# Side-chain swaps in an antibody Fv against CutA1

The target was the bacterial divalent ion tolerance protein CutA1.

Target (residues cited without a prefix): MPLDTQTGIQGATPYCIVLTTTADLAQAETLARQIVEARLGACVQLQPIESFYVWKDELCRSPEYRLSIKTRQDRFEALAQFIRAHHGNETPEIVQIPITAGSTDYLQWVDAGTQE

Starting Fv (heavy chain H: and light chain L:, each numbered sequentially): VH: QVQLVQSGAEVKKPGASVKVSCKASGYVSTDSLMHWVRQAPGQGLEWVGWILPNYGAKFYAQKFRGRVTMTRDTSISTAYMELSRLRSDDTAVYYCARTAKTPSGYIMLYWGRGTLVTVSS VL: QAVLTQPPSVSGAPGQRVTISCTGSSSNIGDDSQVHWYQQLPGTAPKLLIYGNNYRLSGVPDRFSGSKSGTSASLAITGLQAEDEADYYCQSIDTSTADDVFGGGTQLTVL

Predicted starting complex, target first:
């Protein structure tokens, strides 16, 4: 993979990890199945997390589930719109992290899993 | 405010395929889903799947995977549902339904009038 | 087979209260589930009445109400009127499959 042999910030690939959260595991599993089957992401990994934040002037601590979605960067807008539409929160966390390098076979697999 | 116009009734033989269309008019959000729901004569509602028409993302009910294909043509605001290898128990009215957002989630708000598909020899 | 269980029929006289139950499991009617209710008049498409367990769609009379407790949901109709005679369906998402699922439907007869 030519990009992973270079130093520095060279070579963002056309792939990314999209992060979002849900309040519980059942919601996370539903969303993960929908995302993969709809080919909005190739893989969704679930992790239990503890979130600390300020909401309506109070410090909150919430157990949540983080979804890490491996997909193409050109799927981000469709995926984000889908998550907003199927997420319970008014302002769900939806961010992408560019993948700067990855193994060739894995990135080809991500590409195949996100084809219409 | 949104109207869904479905294609006309179809009569098919077992083993054939049918493709039902659903054209949307009026304003529809880009992240609104198009659901397909069928109803056999004298029976209840059965969900077939959904498509996200602007992006082509789709999700099929487990029962129909391998037999159903949902597509769209965004240039004419039309979604399609194709069911293959038809059997007599696929005889049903096939509805399209488009979602709208609410603060509490998605709802199937706009419904077509249905397309009767009859499968008989 | 319907995934959500509804009584096949219920009846009531004008002015009475009827309830229609919708029973599932934790995977389709659980603590975080959203249950929706539809009315279907003969020969027509379903119409949404109640969404998100207990929110009435704009234009739906306040004599229709929804609730959810445990693995069951309920549609209540008070002040029953002749035009309420219809089939009623509940709907949710099953978390084990991510499929939308409907109840088997309830035929309401107004006596």
């Amino acid at each position: 993979m030519p990009l992973d042999t270079q130093t520095g910030i060279q070579g963002a690939t056309p792939y990314c990890i999209v992060l979002t959260t849900t309040a519980d595991l059942a919601q996370a599993e539903t969303l993960a199945r929908q995302i993969v089957e709809a080919r909005l992401g190739a893989c969704v990994q679930l992790q239990p997390i503890e979130s600390f934040y300020v909401w309506k002037d109070e410090l909150c601590r919430s157990p949540e589930y983080r979804l890490s979605i491996k997909t193409r960067q050109d799927r981000f807008e469709a995926l984000a719109q889908f998550i907003r539409a199927h997420h319970g929160n008014e302002t769900p966390e939806i961010v992408q992290i560019p993948i700067t390098a990855g193994s060739t076979d894995y990135l080809q697999w991500v590409d195949a899993g996100t084809q219409e | 405010q949104v109207q869904l116009v479905q294609s006309g009734a179809e009569v098919k033989k077992p083993g054939a395929s049918v493709k039902v269309s659903c054209k949307a008019s009026g304003y529809v959000s880009t992240d609104s889903l198009m659901h397909w729901v069928r109803q056999a004569p004298g029976q209840g509602l059965e969900w077939v799947g959904w498509i996200l028409p602007n992006y082509g993302a789709k999700f099929y009910a487990q029962k129909f995977r391998g037999r159903v294909t949902m597509t769209r043509d965004t240039s004419i605001s039309t979604a399609y549902m194709e069911l293959s290898r038809l059997r007599s128990d696929d005889t049903a009215v096939y509805y399209c339904a488009r979602t709208a957002k609410t603060p509490s989630g998605y709802i199937m708000l706009y419904w077509g009038r249905g397309t009767l598909v009859t499968v008989s020899s | 087979q319907a995934v959500l269980t509804q009584p096949p029929s219920v009846s009531g006289a004008p002015g009475q209260r009827v309830t229609i139950s919708c029973t599932g499991s934790s995977s389709n009617i659980g603590d975080d589930s959203q249950v929706h209710w539809y009315q279907q008049l003969p020969g027509t498409a379903p119409k949404l009445l109640i969404y998100g367990n207990n929110y009435r769609l704009s234009g739906v009379p306040d004599r229709f109400s929804g609730s959810k407790s445990g693995t069951s949901a309920s549609l209540a109709i008070t002040g029953l009127q002749a035009e309420d005679e219809a089939d009623y369906y509940c709907q949710s998402i099953d978390t084990s499959t991510a499929d939308d699922v409907f109840g088997g439907g309830t035929q309401l007869t107004v006596l």

All structures and effects on binding described here were computed, and none was measured in an experiment.

## The heavy-chain loops and the Q81 helix

Trial 1, H:L33I + H:Y106D + L:S96R, ranked far below the starting design, which remained the template, the running best on which each trial was built. H:L33 had rested against H86 and H:Y106 against A85, while the L:S96 backbone hydrogen-bonded to R33. The variant could not be placed reliably on the target. Losing an aromatic surface or bringing a positive charge near R33 could have hurt, but the swaps were not separated.

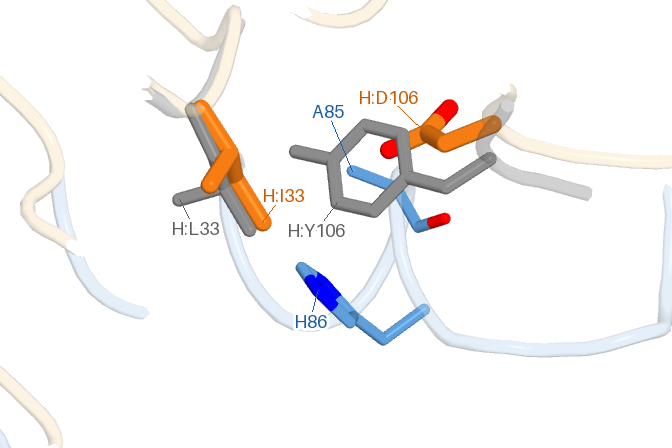
H:Y106D and H:L33I near A85 and H86, with the variant laid onto the earlier pose (old side chains gray, new ones orange, target residues blue). Here and below, any dashes link polar atoms that lie close in one sampled model; the discussion ignores those that don't recur across predictions.

Trial 2, H:D31I + H:Y55S + L:T95Y, gave a much poorer predicted binder. In the template, H:D31 touched Q81, H:Y55 lay against A78 and Q81, and L:T95 met A26 while its backbone bonded to R33. No dependable binding geometry emerged. Serine may have been too small to replace the ring, or tyrosine too bulky beside A26, and the aspartate's charge was gone as well.

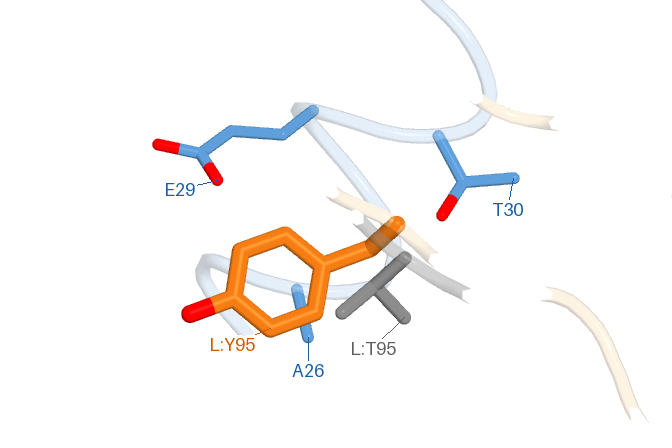
L:T95Y beside A26, E29 and T30.

Trial 3, H:N54D + H:T102H, ranked higher and became the template. In CDR-H2, H:N54 had made no stable contact, whereas H:D54 grazed Q81. H:102, in CDR-H3, lacked a steady partner before and after. A carboxylate can accept a hydrogen bond from a glutamine amide, but such a faint contact did not establish which swap helped.

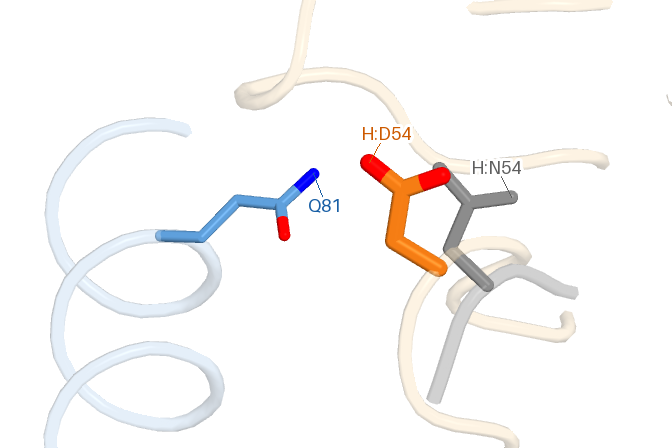
H:N54D next to Q81.

Trial 4, H:L52N + H:K101Q + H:S104L, was predicted to be severely damaging. H:L52 had packed against A78 and Q81, H:K101 had brushed R84, N89 and E90, and H:S104 had no consistent contact. The variant's placement was uncertain. Replacing a packed leucine with a polar amide was a plausible cost, although either CDR-H3 swap could have contributed.

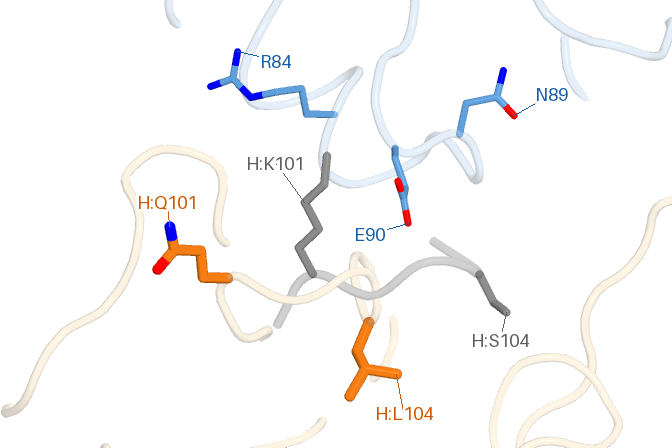
H:K101Q and H:S104L near R84, N89 and E90, with the variant overlaid on the earlier pose.

## The light-chain loops and the R33 helix

Trial 5, L:Q34G, produced a better predicted binder and was carried forward. Neither residue at this CDR-L1 position held a steady contact with the target. Elsewhere, however, L:D31 settled against A26 and H:D54 against Q81. The benefit therefore seemed indirect: removing the side chain may have given the loop the room or flexibility to let the Fv seat more closely.

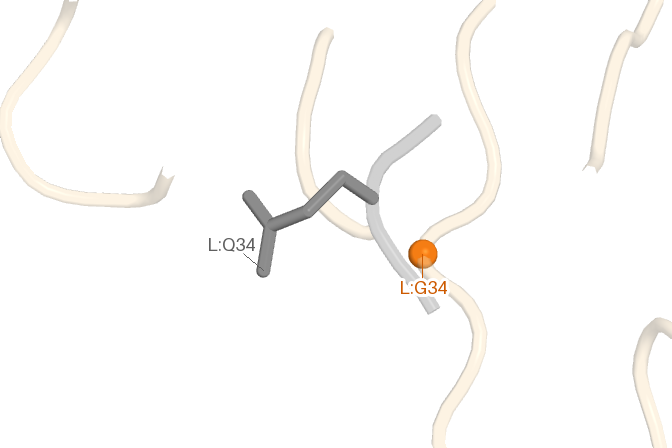
L:Q34G, with no target residue close enough to be drawn.

Trial 6, L:T95S + L:D100Y, ranked far lower. Serine preserved both the packing on A26 and the backbone hydrogen bond to R33. L:Y100 lightly touched Q34 and H86, where the aspartate had had no stable contact, and the L:A98 backbone gained a bond to Q34. Meanwhile, H:D54 lost its packing and its hydrogen bond with Q81. The large ring may have shifted the Fv at the expense of CDR-H2, though a role for the missing threonine methyl could not be excluded.

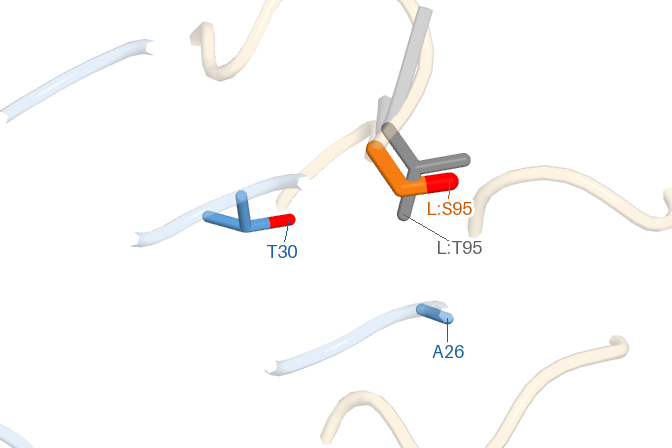
L:T95S beside A26 and T30.

## The heavy-chain contacts around A78, R84 and E37

In trial 7, H:Y55R + L:I93H was predicted to be strongly damaging. The H:Y55 ring had covered E77, A78 and Q81, while L:I93 just reached T30. The variant had no trustworthy pose, so there was no evidence that arginine paired with E77. Together with trial 2, this suggested that the patch suited an aromatic ring, although both trials included other swaps.

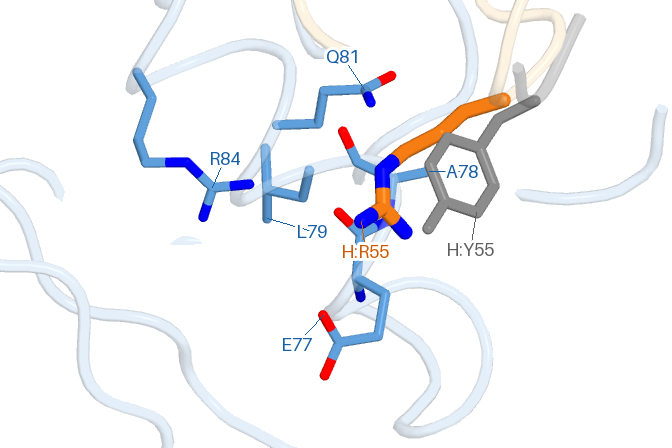
H:Y55R among E77, A78, L79, Q81 and R84, with the variant superimposed on the earlier pose.

Trial 8, H:D31N alone, gave a far poorer predicted binder. By this stage H:D31, in CDR-H1, lay against R84 and formed a salt bridge with it. Asparagine has nearly the same shape but no charge, and with it the complex could no longer be modelled with confidence. This pointed to the negative charge as the feature that mattered, which also fitted the result with isoleucine in trial 2.

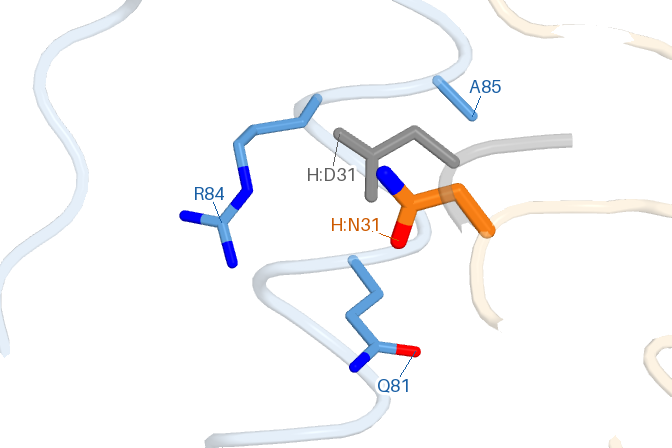
H:D31N near Q81, R84 and A85.

Trial 9, H:F59M + H:K101F + H:Y106K, ranked far beneath the template. H:F59 had leaned on Q34 and E37, H:K101 had hydrogen-bonded to the R84 backbone, and H:Y106 had covered A85 and H86. The new contacts could not be determined. Flexible chains replaced the packed rings, and phenylalanine could not donate lysine's hydrogen bond, so any of the swaps could have been responsible.

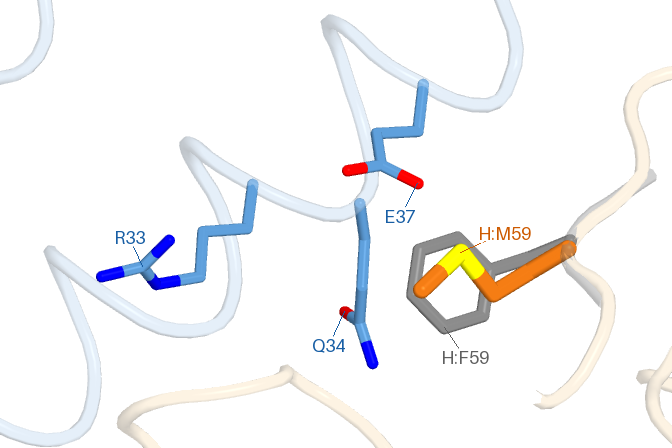
H:F59M beside R33, Q34 and E37, with the variant laid onto the earlier pose.

## The G88 loop and the neighbouring helix

Trial 10, H:A100S + H:P103E + L:D100L, was predicted to be advantageous and became the template. H:P103 had only skimmed G88 and N89, whereas H:E103 formed a backbone-to-backbone hydrogen bond with G88. H:G105 gained a similar bond with A85, H:L33 packed against A85, and H:W50 hydrogen-bonded to Q34. Neither H:100 nor L:100 had a steady target contact before or after.

Proline restricts the backbone and lacks an amide hydrogen, so its removal may have let CDR-H3 align with the target's main chain. Nothing pointed to a role for the glutamate's charge, and the accompanying swaps could also have reshaped the loops.

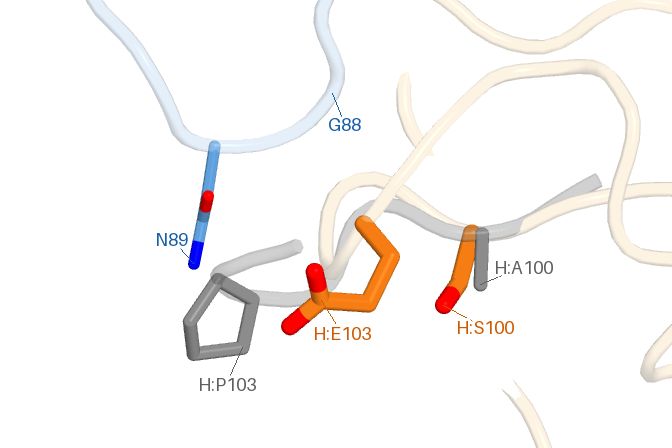
H:P103E and H:A100S with G88 and N89, with the old binder laid onto the new pose.

Trial 11, H:E103P + L:D31A + L:S96R, yielded a much poorer predicted binder. The template residues had supplied the backbone bond to G88, packing against A26 and a backbone bond to R33, respectively. No reliable pose was found for the variant. The result fitted the idea that proline hindered CDR-H3, but L:S96R had also appeared in trial 1, and repulsion from R33 was another possible cause.

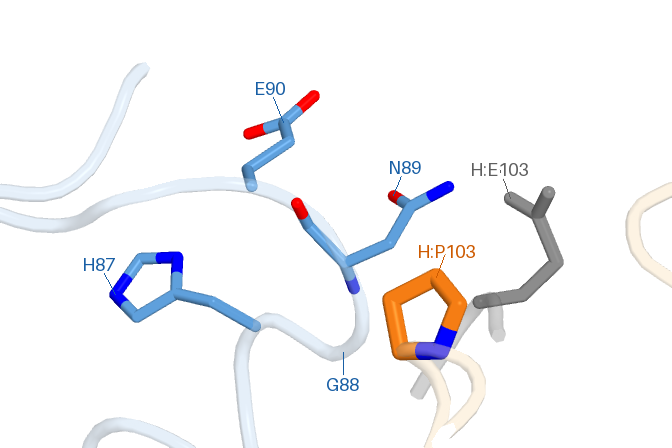
H:E103P near H87, G88, N89 and E90, with the variant overlaid on the earlier pose.

Trial 12, H:D54E, was predicted to be tolerated, ranking about level with the template, which kept its aspartate. Glutamate retained the hydrogen bond to Q81 but gave up the packing against it. Presenting a carboxylate to Q81 appeared to matter more than the exact length of the side chain.

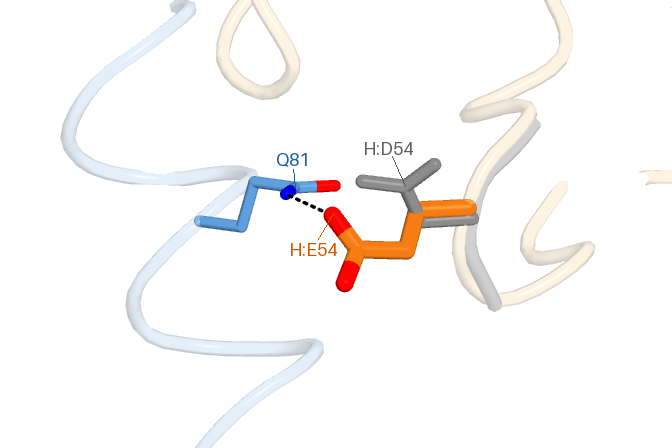
H:D54E next to Q81.

Trial 13, H:S104Y + H:Y106F, ranked much lower. H:S104 had made glancing contact with the stretch from A85 to G88, and H:Y106 had both packed against and hydrogen-bonded to Q34 and H86. The variant's position on the target was unresolved. Phenylalanine kept the ring but lacked the hydroxyl, which may have been important. Alternatively, tyrosine at H:104 may have crowded the target.

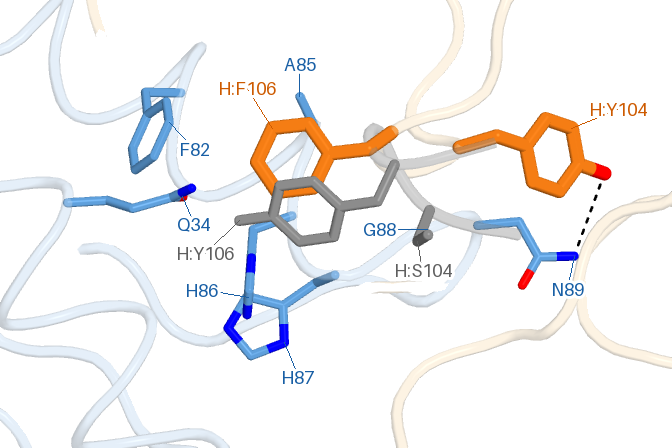
H:Y106F and H:S104Y with Q34, F82 and the stretch from A85 to N89.

## The surface from D24 to E37

Trial 14, H:F59K + L:T97D + L:A98S, was predicted to be highly damaging. H:F59 had rested on Q34 and E37, and L:T97 had grazed R33. L:A98 had nestled among T30, R33 and Q34, with its backbone bonded to Q34. Lysine near E37 and aspartate near R33 looked complementary in charge, yet no convincing complex resulted. Nonpolar packing by the ring and the alanine methyl may have been worth more than these possible charge pairs.

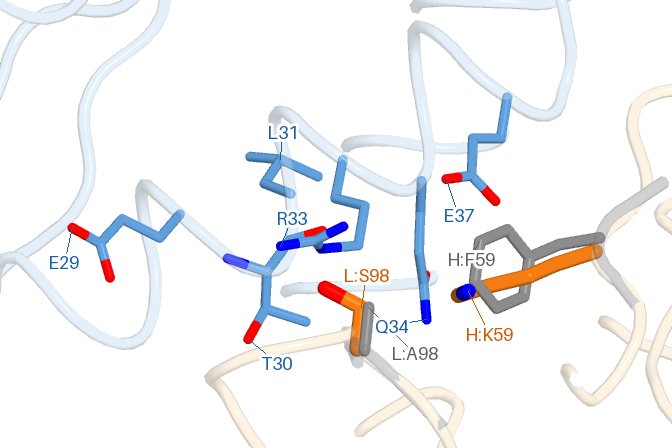
L:A98S and H:F59K near T30, R33, Q34 and E37, with the variant superimposed on the earlier pose.

Trial 15, H:V28I + L:D32G + L:Y55K, gave a better predicted binder and was kept. L:D32 had pressed against D24, placing negative charges close together, and glycine made no steady contact there. Neither H:28 nor L:55 consistently touched the target in either design. Relief of the repulsion was the most direct explanation, although that swap was not tested alone.

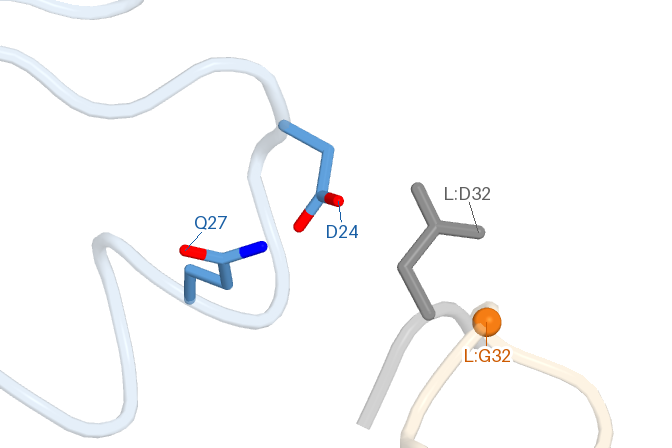
L:D32G near D24 and Q27.

## The whole interface

The design from trial 15 was the best overall and ranked far above the start. It carried H:V28I + H:N54D + H:A100S + H:T102H + H:P103E + L:D32G + L:Q34G + L:Y55K + L:D100L.

Final Fv: VH: QVQLVQSGAEVKKPGASVKVSCKASGYISTDSLMHWVRQAPGQGLEWVGWILPDYGAKFYAQKFRGRVTMTRDTSISTAYMELSRLRSDDTAVYYCARTSKHESGYIMLYWGRGTLVTVSS VL: QAVLTQPPSVSGAPGQRVTISCTGSSSNIGDGSGVHWYQQLPGTAPKLLIYGNNKRLSGVPDRFSGSKSGTSASLAITGLQAEDEADYYCQSIDTSTADLVFGGGTQLTVL

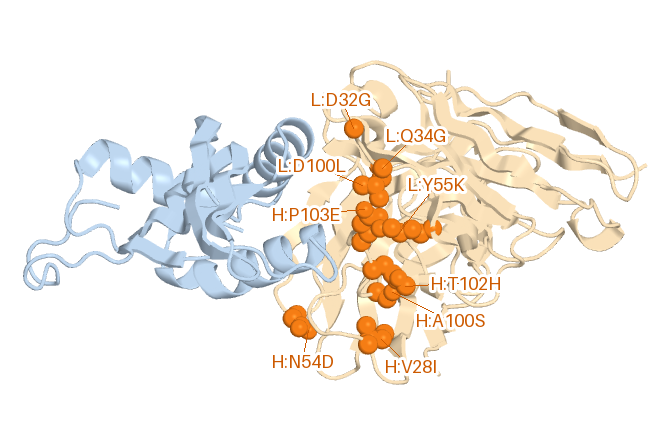
The final complex, with the target pale blue, the binder pale orange and the side chains that differ from the start as orange spheres.

Along the Q81 helix, the predictions favored a negative charge at H:31 facing R84, the requirement best supported by a single swap, and either aspartate or glutamate at H:54 facing Q81. Hydrophobic and aromatic side chains at H:L33, H:W50, H:L52 and H:Y55 covered the surface from E77 to A85, and H:Y106 linked Q34 and H86 through packing and hydrogen bonds.

On the R33 helix, the favored design kept an aromatic H:F59, a positive H:R65 paired with E37, a hydrophobic L:I93 against T30 and a small L:A98. Backbone hydrogen bonds carried much of the rest: L:T95 and L:S96 bonded to R33, H:G105 to A85 and H86, and H:H102 to N89.

The predictions also favored glycine at L:34. Less certainly, because the swaps came in groups, they argued against proline at H:103, an acid at L:32 beside D24, arginine at L:96, bulky residues at H:104, and trading the packed aromatic rings for small or charged side chains.